Designing a minibinder against a DNA-packaging protein

The target is a DNA-packaging protein, or possibly one domain of it. Its site is a largely helical stretch near the C-terminus, together with two glycines from earlier in the chain.

Target sequence: MAVGDEYLASVRHSVRLSSTVHDGELTDLINAARADLVLGGVLEAKANDETDPLIKKAVTTYVKAEFGLDNEDADRLRASYKEQRNGLSLSDSYIAAEGG

Starting binder, 83 residues: SAKKVAKALLKDYKKAAKAANAEGLDKVVEILKKQSPDVQNAFKAEQKKYLKGLDKAALSDKQVRVMRNASLAIKEIIKENNQ

A model of the two together, with the target as the first chain:
């Protein structure tokens, strides 16, 4: 899935990078997070919605947990991601289309 | 009153959800379907409060799955009543 430039830059800054050298890995991790949200029951359109602050927080937490080799905070970040993922998976605005 | 009935049914919901008991959640959904719109809306409000306060990182994958399926079924009940 395509990742917007501003979204990618936001994630890049969250992992304390200013260089775009790792943008390929960050893009792959963003898309892995999106796929994991969908596996948990989040609608694909919602998982890909770059304007949704809760989705962005969850994706960013996932990337922070998984980026790099020696992440001392990985267990804490994975637990936080699980909390957010399960919360989204139990929220009807993220698991079913809004009716009209 | 509708809130009293909804809270009693939520007690059954919580018990089934904690046990990852899909049959128990299905029974709650079937009872809710037969209730008035006022009871159904009150139940949804009580469910939302419960989920907000829940430690979601502690839930098993099975608990999340059965609770998600129940949430979808409850949403459909309320949607049909608001036609």

At the start, the binder's third helix sets K44 against target D92 and L51 against target L90. In the following loop, binder K56 and A57 meet target K82, E83, N86 and G87. The fourth helix supplies V64, M67, R68, L72 and K75, which cover target G40, G41 and several residues from N86 to A96. All structures and outcomes here are predicted by computation, and none is measured. Each variant is made from the running best and compared with it.

1. What does A19G do in the binder's first helix? Predicted binding is essentially unchanged. Neither alanine nor glycine makes a lasting contact with the target here. Binder K75 stops resting against target A96, at no evident cost, and the starting design remains the running best.

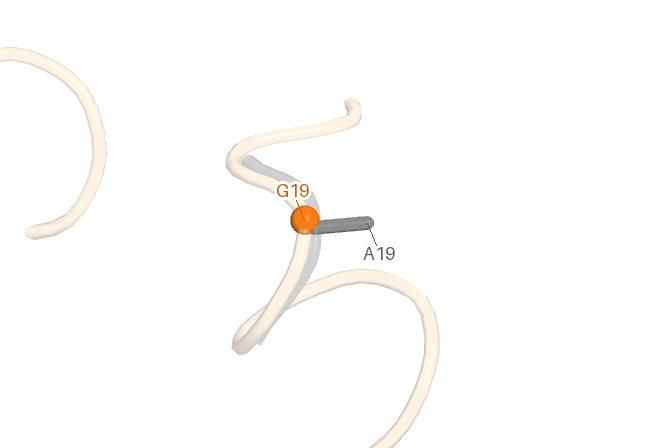
Binder A19G, with no target residue near enough to draw; close-ups show the old side chain in gray, the new in orange and any target residues in blue. In every panel, a dashed line is a polar contact in that particular model; only those that persist from model to model count as bonds in the text.

2. How does K56V fare in the binder's loop? It reduces predicted binding. The lysine lies against target E83, N86 and G87, with backbone hydrogen bonds to the first two, whereas the valine variant cannot be placed reliably on the target. Valine branches close to the backbone, which may suit this loop poorly.

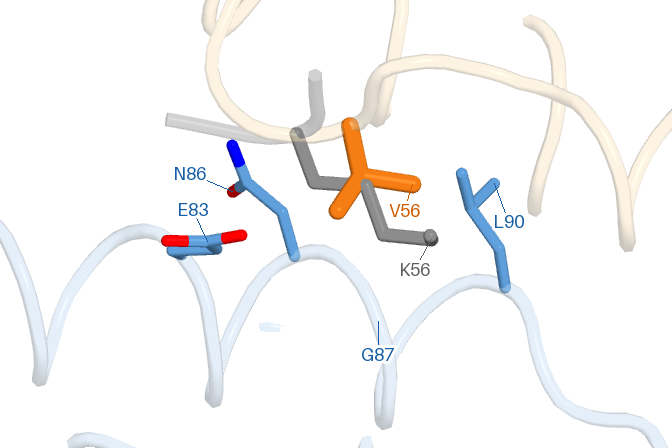
Binder K56V beside target E83, N86, G87 and L90.

3. What follows from reversing the neighboring charge with D55K? Predicted binding is improved. The binder's aspartate sits near target E83, putting two negative charges together. Lysine only grazes E83, so relief of repulsion is a likelier explanation than a new attraction. Binder A57 also gains packing against target K82, and D55K is carried forward.

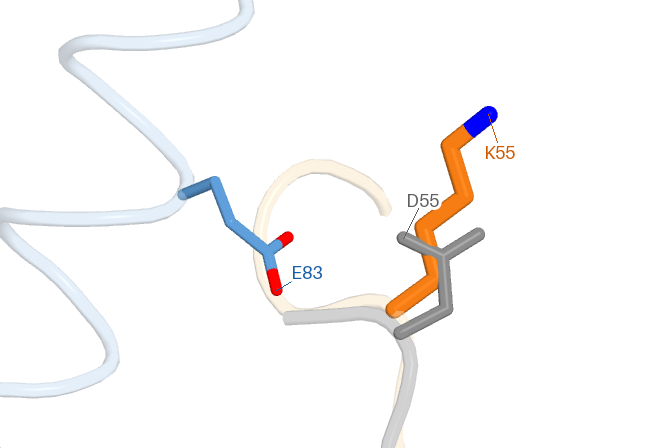
Binder D55K with target E83.

4. Does M67L, in the binder's fourth helix, make a difference? Yes, predicted binding is reduced. Both methionine and leucine rest against target L90, so the contacts do not explain the result. The flexible, unbranched methionine may simply fit better, and it stays.

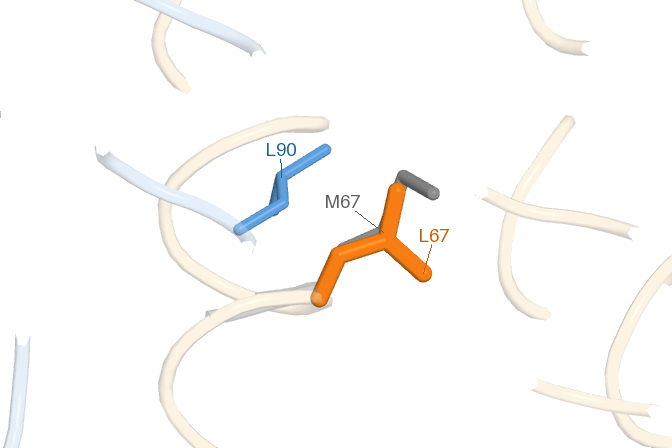
Binder M67L next to target L90.

5. What happens with a small polar residue in the loop, K56S? Predicted binding is greatly reduced. In the running best, binder K56 forms a salt bridge with target E83 in addition to its backbone bonds and packing. With serine, no dependable arrangement of the complex emerges, perhaps because so short a side chain cannot cover the same surface.

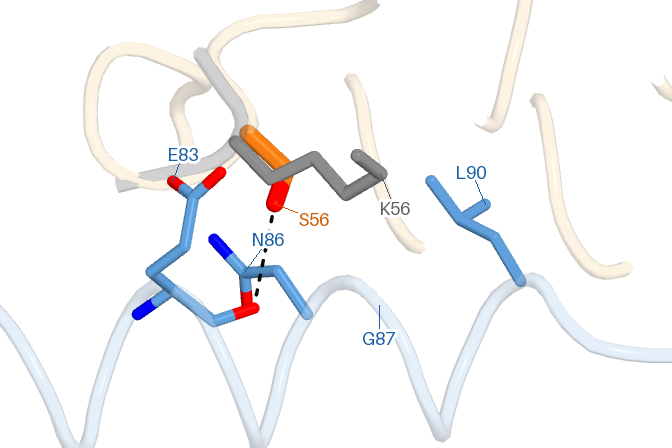
Binder K56S shown with target E83, N86, G87 and L90.

6. How does the fourth helix respond to R68E? The substitution sharply reduces predicted binding. The binder's arginine hydrogen-bonds to the backbone of target G40 and lies against G41 and I95. Glutamate is shorter, oppositely charged and unable to donate that bond. Any of these differences could matter, but the variant's position on the target is too uncertain to tell.

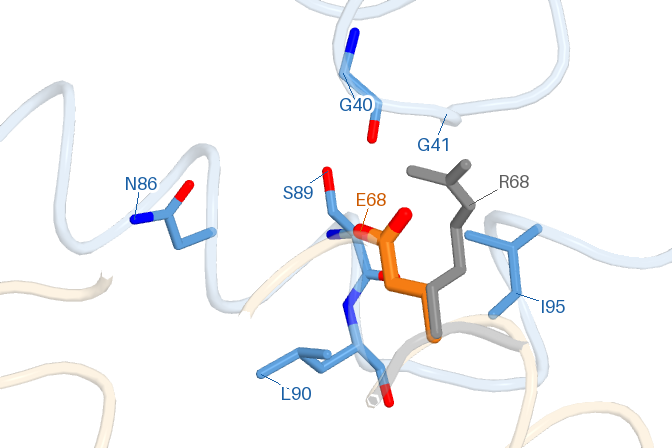
The R68E variant laid onto the earlier design's pose, near target G40, G41, N86, S89, L90 and I95.

7. What is the effect of L54H in the binder's loop? Predicted binding is reduced. Leucine and histidine each only brush target E83, so the contacts offer no clear cause. One possibility is that the nonpolar leucine helps the loop hold its shape.

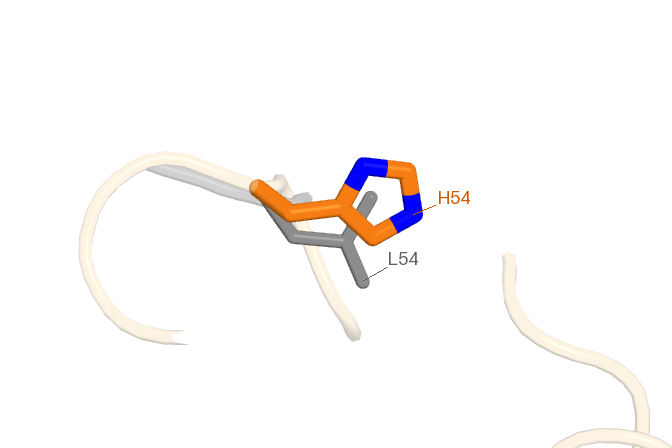
Binder L54H, with no target residue close enough to be drawn.

8. Where does threonine, as K56T, leave the design? Its predicted binding is greatly reduced. The model gives no trustworthy placement to compare with the lysine's contacts at target E83, N86 and G87. Threonine shares a short reach with valine and serine, which suggests that this binder position needs a longer side chain.

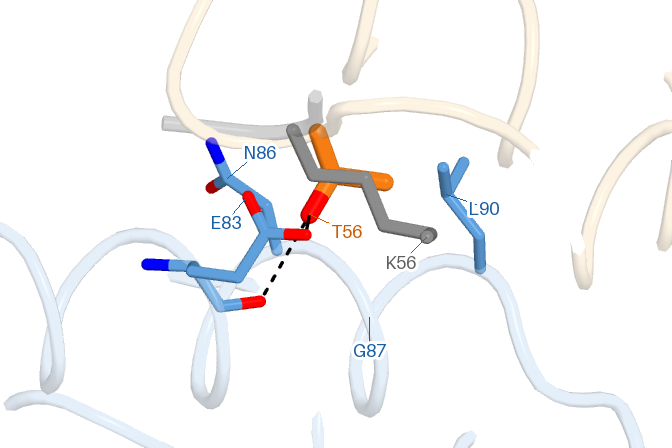
Binder K56T alongside target E83, N86, G87 and L90.

9. And what of a ring at the same position, K56H? This improves predicted binding. Histidine keeps the backbone hydrogen bonds to target E83 and N86 and the packing against E83, N86 and G87, while a hydrogen bond to E83 replaces the salt bridge. Binder V64 also gains contact with target L90. The position seems to need enough reach and a polar partner for E83, which need not be a salt bridge. K56H joins D55K in the running best.

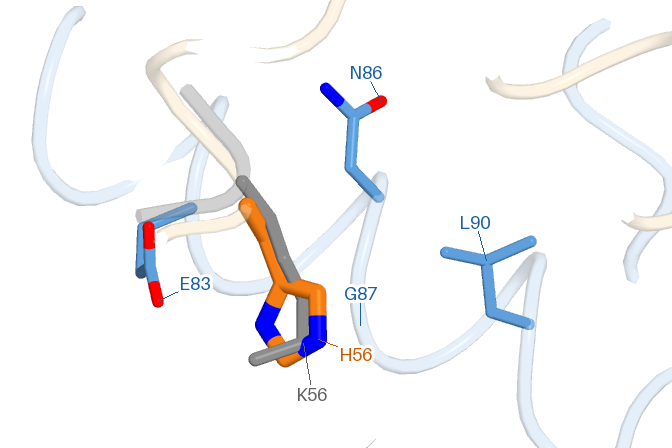
Binder K56H beside target E83, N86, G87 and L90.

10. What does the added bulk of V64F do? Predicted binding is strongly reduced. This valine, on the binder's fourth helix, nestles against target N86 and L90. The phenylalanine variant has no reliable docking position, plausibly because its ring is too large for the space.

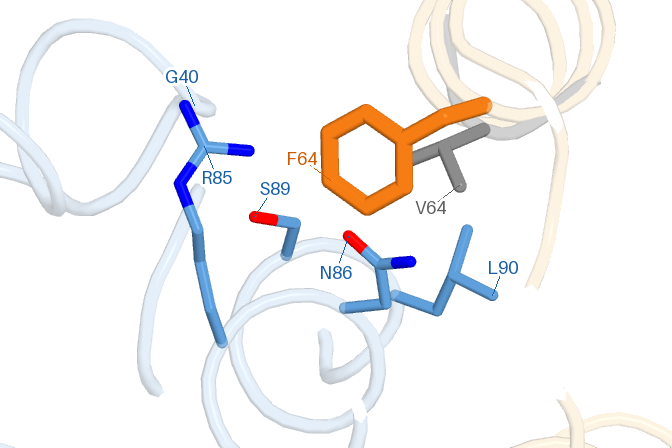
The V64F variant laid onto the earlier design's pose, with target G40, R85, N86, S89 and L90.

11. How does the aromatic substitution R68F compare with the running best? It shows reduced predicted binding. Phenylalanine still touches target G41 and I95 but lacks the hydrogen bond to G40. Binder K75 gains a hydrogen bond to the backbone of target D92, while binder V64 and L72 lose their packing on target L90 and A96, respectively. The losses appear to outweigh the gain.

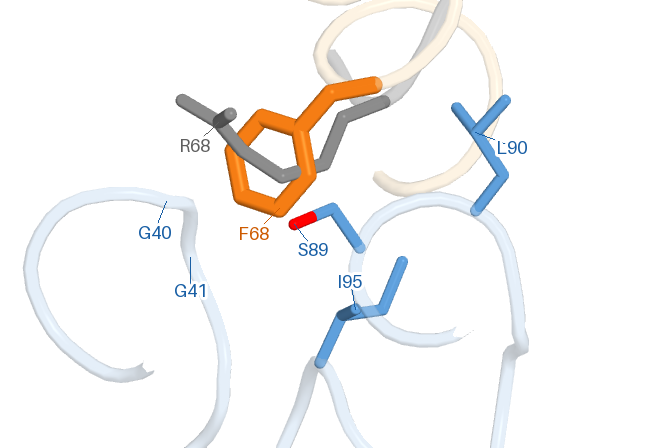
Binder R68F with target G40, G41, S89, L90 and I95.

12. Does L25F, in the binder's second helix, affect the complex? Predicted binding is reduced. Neither side chain holds a contact with the target, yet binder L51 and V64 both lose their packing against target L90. The larger residue may shift the binder's helices and so disturb the interface indirectly.

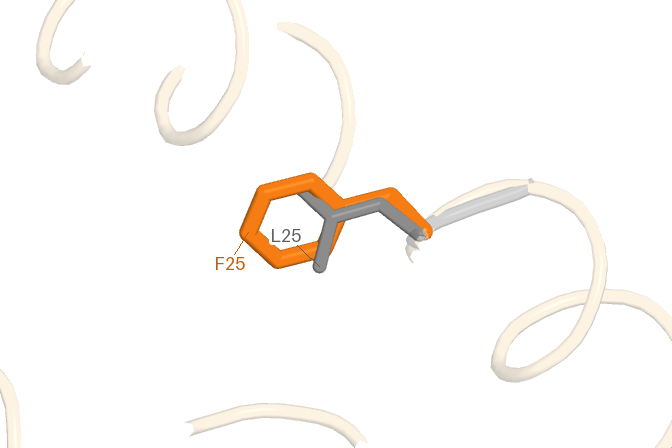
Binder L25F, with no target residue within drawing distance.

13. What if the charge is kept and the side chain changed, with R68K? The result is reduced predicted binding. The binder's lysine retains the packing against target G41 and I95 but loses the hydrogen bond to the G40 backbone. Taken with the glutamate and phenylalanine variants, this suggests that arginine's bond contributes something that charge and packing do not replace.

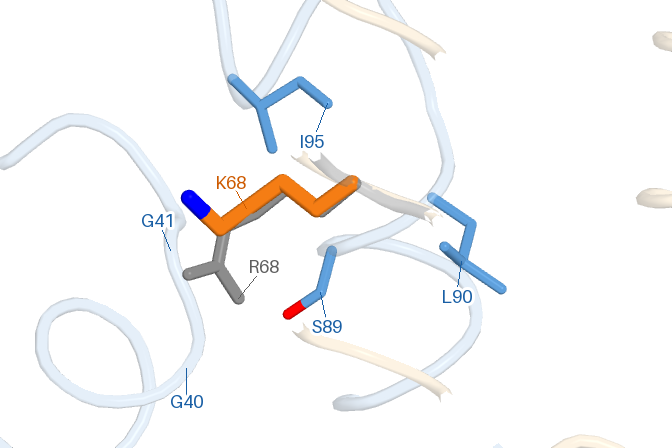
Binder R68K near target G40, G41, S89, L90 and I95.

14. What comes of Q47H in the binder's third helix? Predicted binding is greatly reduced. Neither glutamine nor histidine engages the target consistently. Binder V64 loses its contact with target L90, but that alone hardly explains so large an effect.

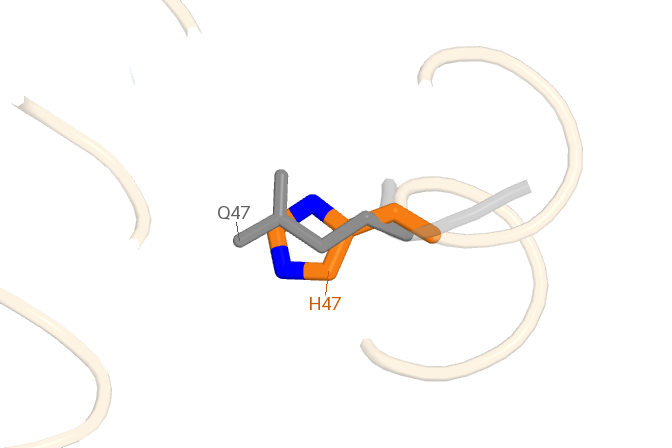
Binder Q47H, with no target residue near enough to show.

15. How does trimming a side chain with V64A turn out? It sharply reduces predicted binding, and the variant cannot be positioned with confidence. Alanine probably leaves a gap where the binder's valine meets target N86 and L90. Since phenylalanine also fares badly, the position appears to accept a narrow range of sizes.

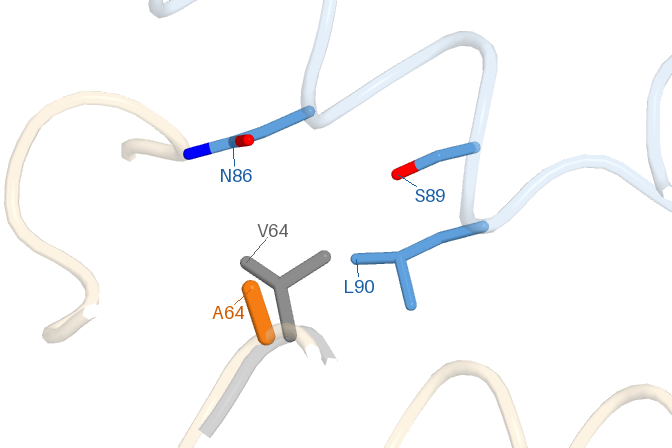
Binder V64A beside target N86, S89 and L90.

16. What does K75I do farther along the binder's fourth helix? Predicted binding is improved. In the running best, lysine packs only against target A96, whereas isoleucine lies against both D92 and A96. Binder R68 also gains packing on target G40. A compact nonpolar side chain may seat this end of the helix more snugly, and K75I is kept.

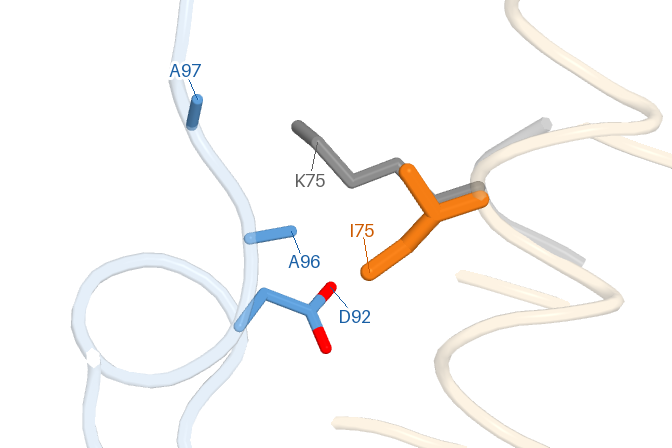
Binder K75I with target D92, A96 and A97.

The best design overall carries D55K, K56H and K75I. Its predicted binding is greatly improved over the start, and its interface is modelled with confidence.

Final binder: SAKKVAKALLKDYKKAAKAANAEGLDKVVEILKKQSPDVQNAFKAEQKKYLKGLKHAALSDKQVRVMRNASLAIIEIIKENNQ

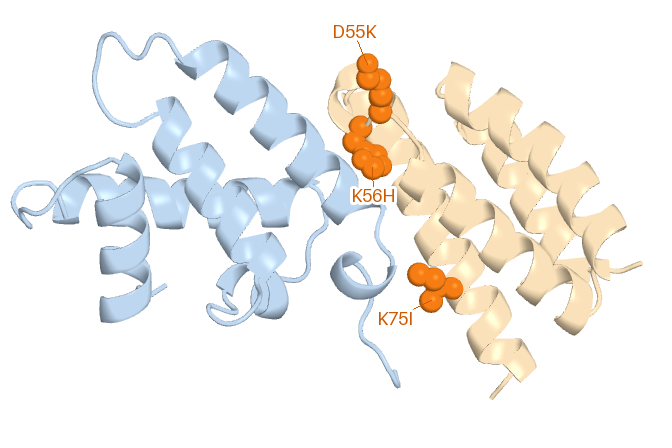
The whole final complex, with the target in pale blue, the binder in pale orange and the side chains that differ from the start as orange spheres.

Against this target, the predictions favor a binder whose loop complements target E83 and whose helices cover target L90, I95 and A96. In the loop, binder positions 56 and 57 make backbone hydrogen bonds with target K82, E83 and N86. Position 56 does best with histidine, followed by lysine, both able to pack on the target and make a polar contact with E83. At position 55, lysine is preferred to an acidic residue.

On the binder's helices, the predictions favor valine at 64 and methionine at 67 against target L90, arginine at 68 to bond with the backbone of target G40, and isoleucine at 75 against target D92 and A96. The salt bridge from binder K44 to target D92 and the nonpolar packing of binder L51 and L72 complete the modelled interface, though no variant tests them directly.

The predictions disfavor short side chains at binder position 56, a much larger or smaller one at 64, and even the conservative substitutions M67L and R68K. They also argue for keeping binder L25, Q47 and L54, where the substitutions tried reduce predicted binding despite little or no direct contact with the target.